# Fitting an antibody Fv to a Burkholderia acyl carrier protein

The site on this Burkholderia acyl carrier protein posed a mixed chemical problem: exposed hydrophobic side chains lay among glutamates, small hydroxyl-bearing residues and loop backbone. A binder had to cover the nonpolar patches without leaving nearby polar groups unpaired. All structures and binding outcomes described here were predicted computationally, not measured.

Target sequence: MTHTIDITETIHNTCRSVLGIPDLQSDEDFFERGVSSLTIVELQIQIEQLVQRQVPTSKLMAAPTVQGWSQVYREAAAS

Starting design: VH: QVQLKQSGPGLVQPGGSLSITCTVSGFSGTFYGDHWVRQSPGKGLEWLGVILRSGYAFYNTPFTSRLSINKDNSKSQVFFKMNSLQSNDTAIYYCARVPNLGKDVIEYWGQGTLVTVSA VL: DIQMTQSPVILSVSPGERVSFSCRASQSIYKNVHWYQQRTNGSPRLLIKYASYLNSGIPSRFSGSGSGTDFTLSINSVESEDIADYYCQQVLMSPVTFGAGTKLELK

Backbone model:
């Protein structure tokens, strides 16, 4: 099991669970899907507890997809 | 059957503090958020802040220094406290719930608490 | 902050008429607008979610449309119980913001 795969799957599974959107695709824009900026912060809190990395919230807001977040967290240093 | 019941009403002296308890019954969701909104004749509906089920709270910028929102999940209660009230804080204060953060729609509203700040 | 601008301030119509309420967002919110009815001495009541989806228990004479920045709430045949204030709202971006409201009254 590789940590790179775990990060992307962790983000995707967390988003599907918290949002209650089991069919969420990795390239779907959260704001277009109706996910608020407040809910994005809740997702960030839960994801960062699991992946043990921290990113600026502004980077998540600028790339509001599972795919974009996977890249943001991969580029972040392990905390 | 979802009901949000608020404590109140309140008469507050200038410079005083306001505390409102919102008790939620008939709800069985997991990822919800509890908003606070006030309404006054001159300013309409004004968002004050939110507390998420996780306990994380966000406040509208003008209120960050004098507002705190807390909760007790075991009692299904949300606590609103605002300090340093002035006459322009006279309003009806509402608690309201977004039942599912995946669809961020404020759906359930309390009955409102009339708060009067004496001139 | 996203500003929500409602027009007109007051709508005066006869029973049975069609009426439309306008709401404009200061930037695109996609379809993330919600509409509320508030009767005198009542709490806000959710009517329409995500621009066009009727909330459970709301009469079918209510409908909503729009996307981006311009949104419309319509009542196709006004009834006396529809006398109320109507508000549009976005929750997509913090802070949550409401329009100033449109008052519906009967002639």

The prefixes H: and L: mark the binder's heavy and light chains, each numbered sequentially; target residues have no prefix. Initially, CDR-H1 touched V18, CDR-H2 lay against the helix bearing L38, V41, E42 and I45, and CDR-H3 hydrogen-bonded to S36 and T39. The light chain met F31, E32, S37 and L38. Each step mutated the incumbent, the best design so far, and was compared with it.

## Step 1: CDR-H1, CDR-H3 and CDR-L1

With H:F31Y, H:L101Y and L:N32L, the design ranked far worse and was discarded. H:F31 had touched V18, H:L101 had contacted T39 and E42, and L:N32 had hydrogen-bonded to the F31 backbone, which a leucine side chain cannot do. No reliable pose emerged, leaving the cause uncertain.

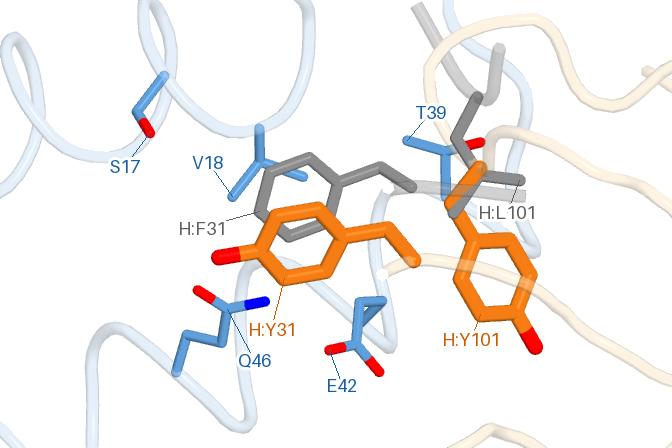
H:L101Y and H:F31Y are shown near S17, V18, T39, E42 and Q46, with old side chains gray, new ones orange and target residues blue. Each close-up shows one of several predicted models, with close polar atoms joined by dashes; a bond that most other predictions lack is treated as absent in the text.

## Step 2: CDR-H3 and CDR-L3

H:D104K and L:V91G made predicted binding much weaker, and the complex could not be modelled with confidence. H:D104 had hydrogen-bonded to S36 and T39, whereas L:V91 only grazed S36. Replacing a short acceptor with a long, positive donor plausibly disrupted that polar site. Neither mutation was kept.

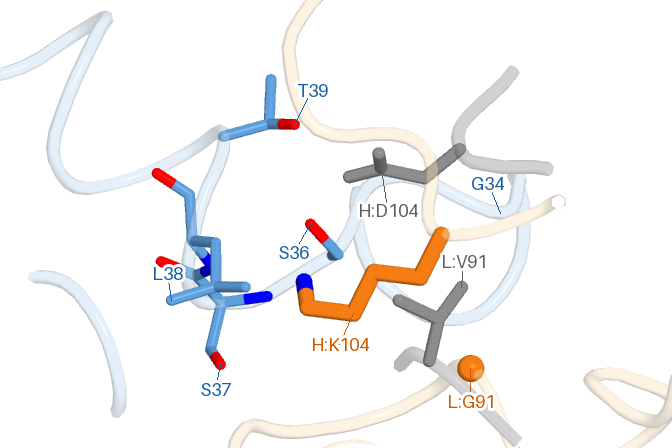
H:D104K and L:V91G are overlaid on the earlier pose beside G34 and S36 to T39.

## Step 3: CDR-H1 and CDR-H2

H:F31Y with H:L52F increased predicted affinity, and both were carried forward. The tyrosine reached S17 as well as V18, and the phenylalanine added L38 to the leucine's contact with E42. Framework residue H:W47 also met L38. H:G102 and H:D104 gained hydrogen bonds to the L19 and S36 backbones, respectively, while H:L101 lost its bond to T39.

Fuller coverage of nonpolar L38 may have helped. The return of H:F31Y here also pointed to its partners as the likelier trouble in step 1.

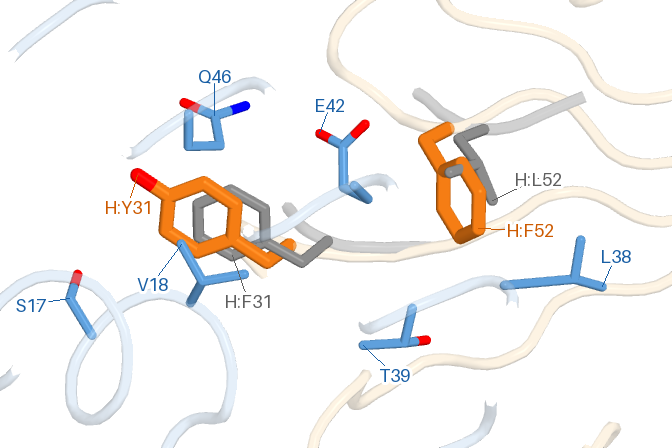
H:F31Y and H:L52F are shown with S17, V18, L38, T39, E42 and Q46.

## Step 4: CDR-L3

L:M93Y and L:S94G were predicted to stabilize the complex and joined the incumbent. Tyrosine took over methionine's contact with F31, pairing aromatic with aromatic. Glycine gave up serine's contact with L38 but kept the backbone hydrogen bond to S37. L:L92 gained contact with G34, and L:Y50 lost its bond to that residue's backbone. Aromatic packing or a freer loop could have supplied the benefit.

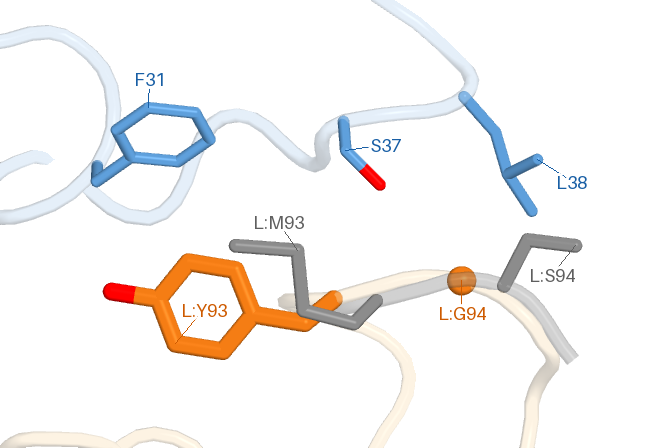
L:S94G and L:M93Y are shown beside F31, S37 and L38.

## Step 5: CDR-H2 and CDR-L1

The combination of H:Y56D, H:F58L and L:Y30L ranked better and became the incumbent. H:L58 touched both L38 and V41, where phenylalanine had by then reached only L38. L:L30 merely brushed F31 and E32, replacing tyrosine's firmer contact with E32. H:D56 abandoned V41 and I45 and sat against E42, an unpromising pairing of like charges.

Elsewhere, H:Y31 extended to L19 and G20, H:D104 gained a backbone hydrogen bond with G34, and L:L92 lost contact with G34. Removing bulky rings may have let the Fv seat better, but no single mutation could be credited.

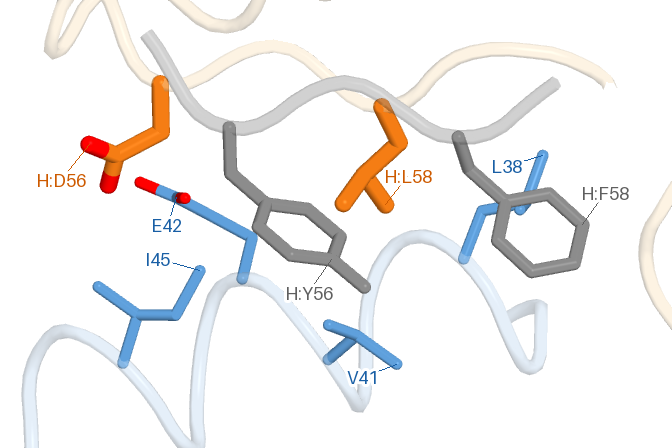
H:Y56D and H:F58L are shown against L38, V41, E42 and I45.

## Step 6: CDR-H1 and CDR-H3

H:Y31Q and H:D104V sharply decreased predicted affinity and were rejected; no dependable pose remained. H:Y31 had covered S17 through G20, and H:D104 had hydrogen-bonded to G34, S36 and T39. Glutamine lacks the ring's broad face and valine lacks side-chain acceptors, so either loss could have mattered.

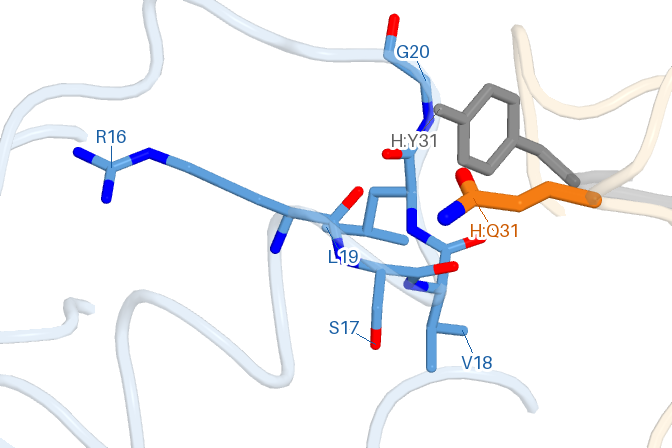
H:Y31Q is overlaid on the earlier pose beside R16 to G20.

## Step 7: CDR-H2, CDR-L1 and CDR-L3

H:F52P, L:L30F and L:L92F together were predicted to be highly damaging and were dropped. Proline retained E42 but lost T39, which H:F52 had touched in the incumbent. L:F30 found no stable contact, while L:F92 preserved leucine's contact with F31 and backbone bonds to S37. H:Y31 also lost V18 and H:L101 lost T39, suggesting that the heavy chain had loosened.

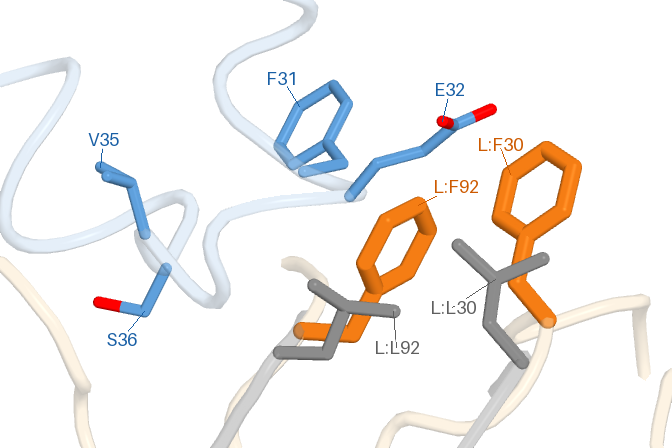
L:L92F and L:L30F are shown near F31, E32, V35 and S36.

## Step 8: CDR-H3 and CDR-L3

Combining H:L101G with L:L92F gave far weaker predicted binding, and the incumbent stood. The leucines had rested against T39 and F31, respectively. Glycine removed a side chain and probably made CDR-H3 more flexible, but without a credible pose its effect could not be separated from the phenylalanine's.

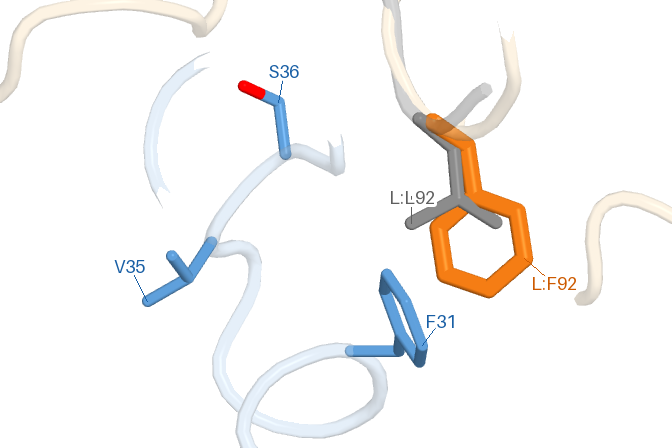
L:L92F is overlaid on the earlier pose near F31, V35 and S36.

## Step 9: CDR-H2 and CDR-L2

H:D56N and L:Y50R were predicted to be tolerated, ranking about level with the incumbent, which was retained. Asparagine replaced the like-charge pairing with a hydrogen bond to E42 and touched I45. Arginine bonded to the E32 backbone, where L:Y50 had lain against G34 and bonded to its backbone.

L:L30 gained contact with E32, but H:Y31 lost L19 and G20, and H:D104 lost its bond with G34. Gains and losses may have cancelled.

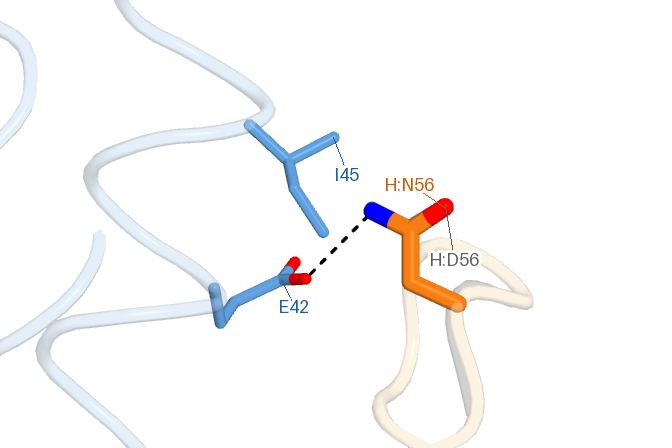
H:D56N is shown beside E42 and I45.

## Step 10: CDR-H3 and CDR-L3

H:D104P with L:V91F ranked far worse, yielded no trustworthy pose and was set aside. Both original residues had contacted S36. Proline offers neither a carboxylate nor a backbone NH for hydrogen bonding, and phenylalanine may have crowded the same spot.

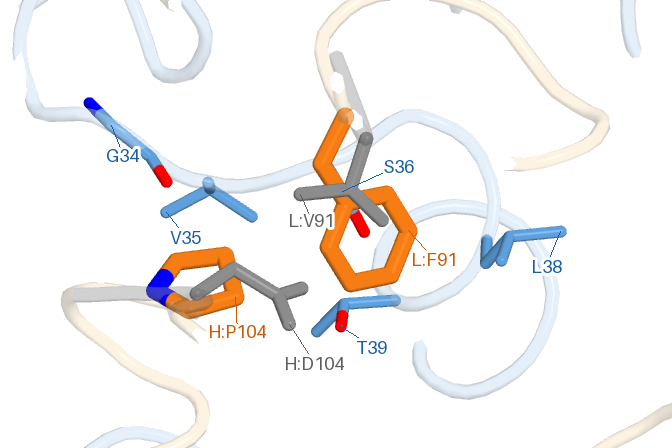
H:D104P and L:V91F are overlaid on the earlier pose with G34, V35, S36, L38 and T39.

## Step 11: CDR-H2 and CDR-L3

H:F52M and L:V96R were predicted to destabilize the complex severely and were not adopted. H:F52 had lain across T39 and E42, and L:V96 had lightly touched L38. The pose became uncertain, but losing the ring or placing a large, charged side chain beside a leucine could explain the result.

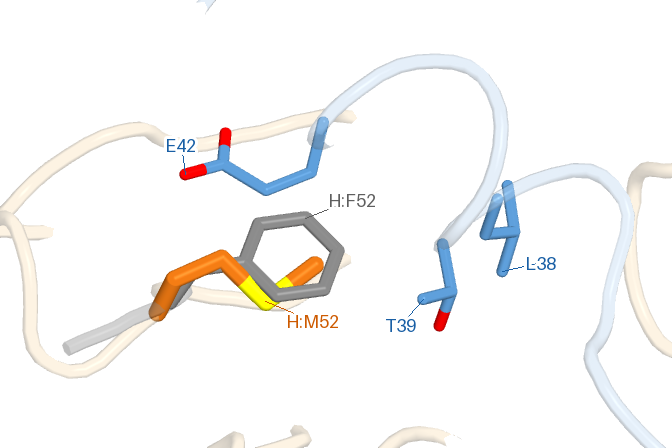
H:F52M is overlaid on the earlier pose near L38, T39 and E42.

## Step 12: CDR-H2 and CDR-L3

Under H:D56I and L:L92H, predicted affinity decreased, so the incumbent remained. Isoleucine traded the approach to E42 for a nonpolar contact with I45, and histidine kept leucine's interactions with F31 and S37. L:L30, L:N32 and L:V91 even gained interactions with E32, F31 and L38, respectively. The contacts did not explain the decline.

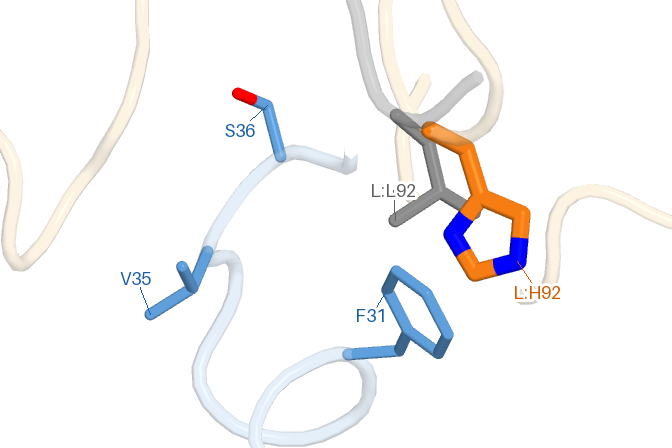
L:L92H is shown with F31, V35 and S36.

## Step 13: CDR-L1 and CDR-L3

The reversions L:L30Y and L:G94S ranked worse and were not retained. Serine kept the backbone bond to S37 and regained L38, but tyrosine made no lasting contact where leucine had brushed F31 and E32. H:Y31 lost V18, hinting that added light-chain bulk had shifted the Fv.

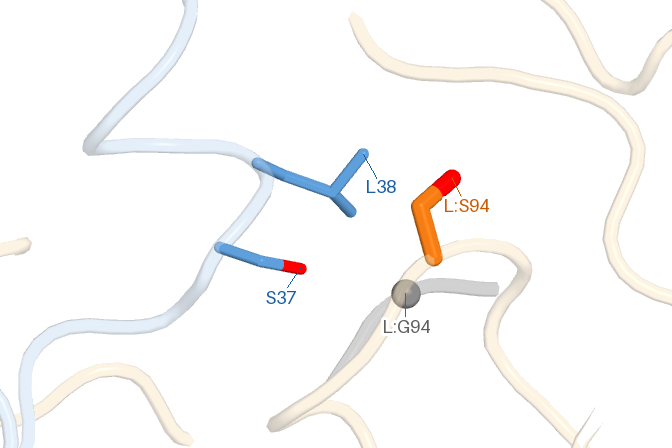
L:G94S is shown beside S37 and L38.

## Step 14: CDR-H2, CDR-L1 and CDR-L3

Reverting H:D56Y, L:L30Y and L:Y93M weakened predicted binding, leaving the incumbent in place. H:Y56 left E42 for V41 and I45, L:Y30 settled against F31 and E32, and L:M93 touched S37 as well as F31. L:N32 regained its bond to the F31 backbone. However, H:Y31 lost L19 and G20 and H:F52 lost T39, which may have outweighed those gains.

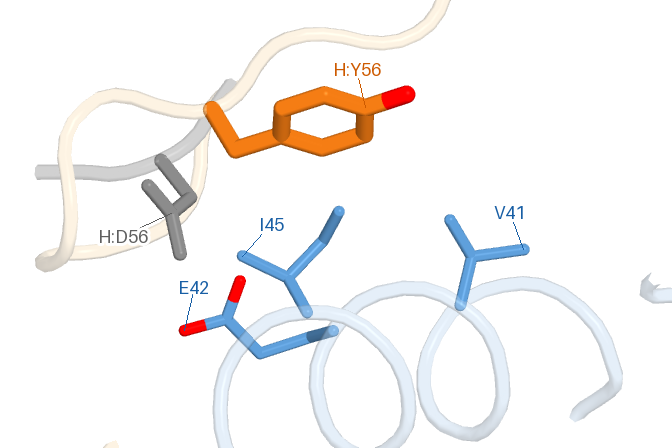
H:D56Y is shown against V41, E42 and I45.

## Step 15: CDR-H1 and CDR-H3

For H:Y31R with H:G102D, predicted affinity fell steeply and no convincing pose was found; both were discarded. The tyrosine had covered S17 through G20, while the glycine skimmed L19 to I21 and R33 to V35. That narrow space may have had no room for aspartate, and arginine was probably a poor substitute for the ring.

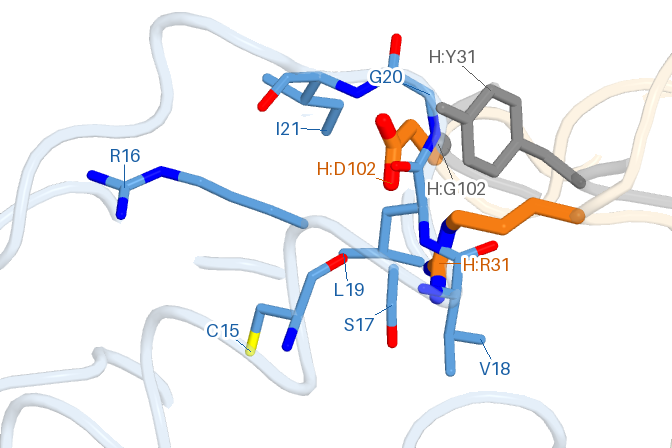
H:Y31R and H:G102D are overlaid on the earlier pose along C15 to I21.

## Step 16: CDR-H2

H:F52L and H:D56H ranked far below the incumbent and were rejected. Leucine kept E42 but lost T39, and histidine moved from E42 to I45. H:Y32 picked up T39 and E42, including a hydrogen bond to the T39 backbone, but H:Y31 lost S17, V18 and L19. The rearrangement apparently failed to compensate for releasing that patch.

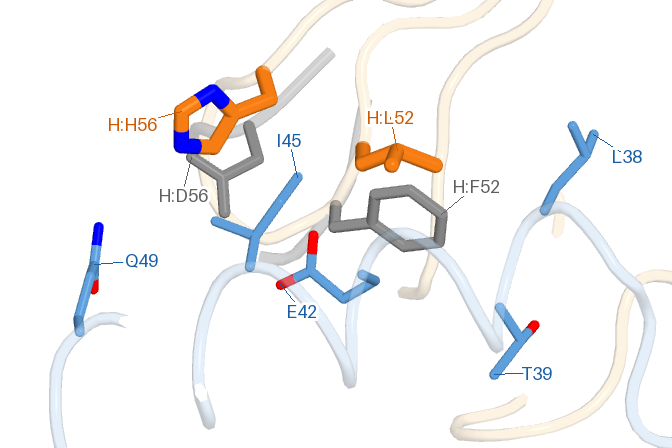
H:F52L and H:D56H are shown with L38, T39, E42, I45 and Q49.

## Step 17: CDR-H2 and CDR-L3

Predicted binding was much weaker with H:S54N and L:L92P, and neither was kept. Asparagine exchanged serine's hydrogen bond to E42 for bonds to Q44 and T57 and contact with I45. Proline, whose ring constrains the backbone, lost the bonds to S37 and only grazed F31. H:Y31 also lost S17, L19 and G20, consistent with a displaced interface.

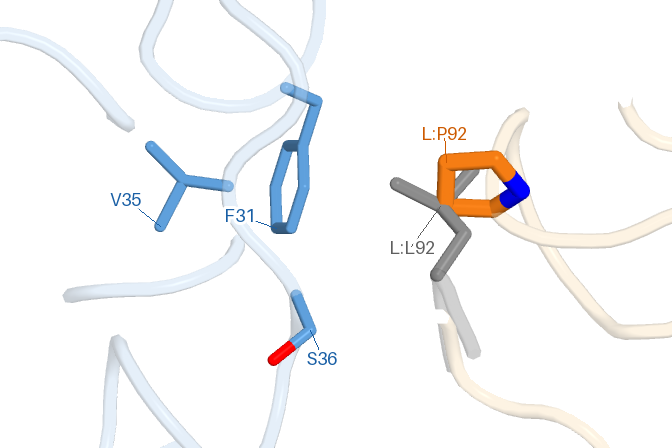
L:L92P is shown near F31, V35 and S36.

## Step 18: CDR-H2 and CDR-H3

H:F52L with H:D104S was predicted to be strongly damaging and was discarded. The Fv adopted a different pose, with H:L52 against V41 instead of T39 and E42. H:S104 made only faint contact with L38 and E42, losing the bonds to G34, S36 and T39. Serine was probably too short, and lacked the charge, to stand in for aspartate.

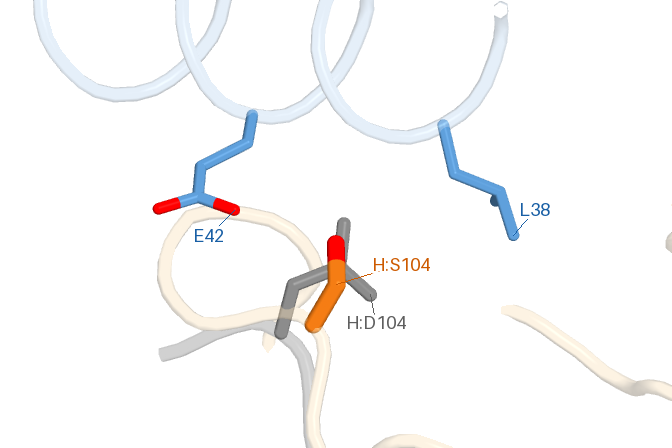
H:D104S is shown with L38 and E42, the old binder overlaid on the new pose.

## The final design

The step 5 design was the best overall, ranking far better than the start and forming a confidently predicted interface. It carried H:F31Y, H:L52F, H:Y56D, H:F58L, L:Y30L, L:M93Y and L:S94G.

Final design: VH: QVQLKQSGPGLVQPGGSLSITCTVSGFSGTYYGDHWVRQSPGKGLEWLGVIFRSGDALYNTPFTSRLSINKDNSKSQVFFKMNSLQSNDTAIYYCARVPNLGKDVIEYWGQGTLVTVSA VL: DIQMTQSPVILSVSPGERVSFSCRASQSILKNVHWYQQRTNGSPRLLIKYASYLNSGIPSRFSGSGSGTDFTLSINSVESEDIADYYCQQVLYGPVTFGAGTKLELK

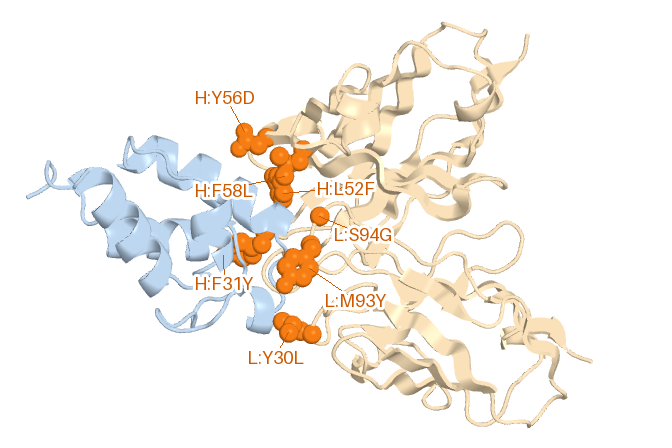
The whole final complex is shown with the target pale blue, the binder pale orange and side chains that differ from the start as orange spheres.

## What the predictions favored at this site

Because mutations always came in groups, these preferences were inferred. The clearest was for a short carboxylate, H:D104, hydrogen-bonding to S36 and T39 where the target's loop enters a helix. Every variant replacing it ranked far worse.

Around it, the predictions favored aromatic rings: H:Y31 over S17 to G20, H:F52 over T39 and E42, and L:Y93 against F31. Aliphatic side chains suited H:L58 against L38 and V41, H:L101 against T39, and L:L92 against F31. Polar anchoring came from H:S54 to E42, H:N100 to the G20 backbone, and the backbones of L:L92 and L:G94 to S37. H:D56 offered no clear rule, since its asparagine variant ranked about the same.

The predictions argued against proline at H:F52, H:D104 or L:L92, and against bulk or charge at the close-fitting H:G102, L:V91 and L:V96. They also disfavored returning a ring to L:L30, or gaining local contacts at the cost of H:Y31's coverage of the target.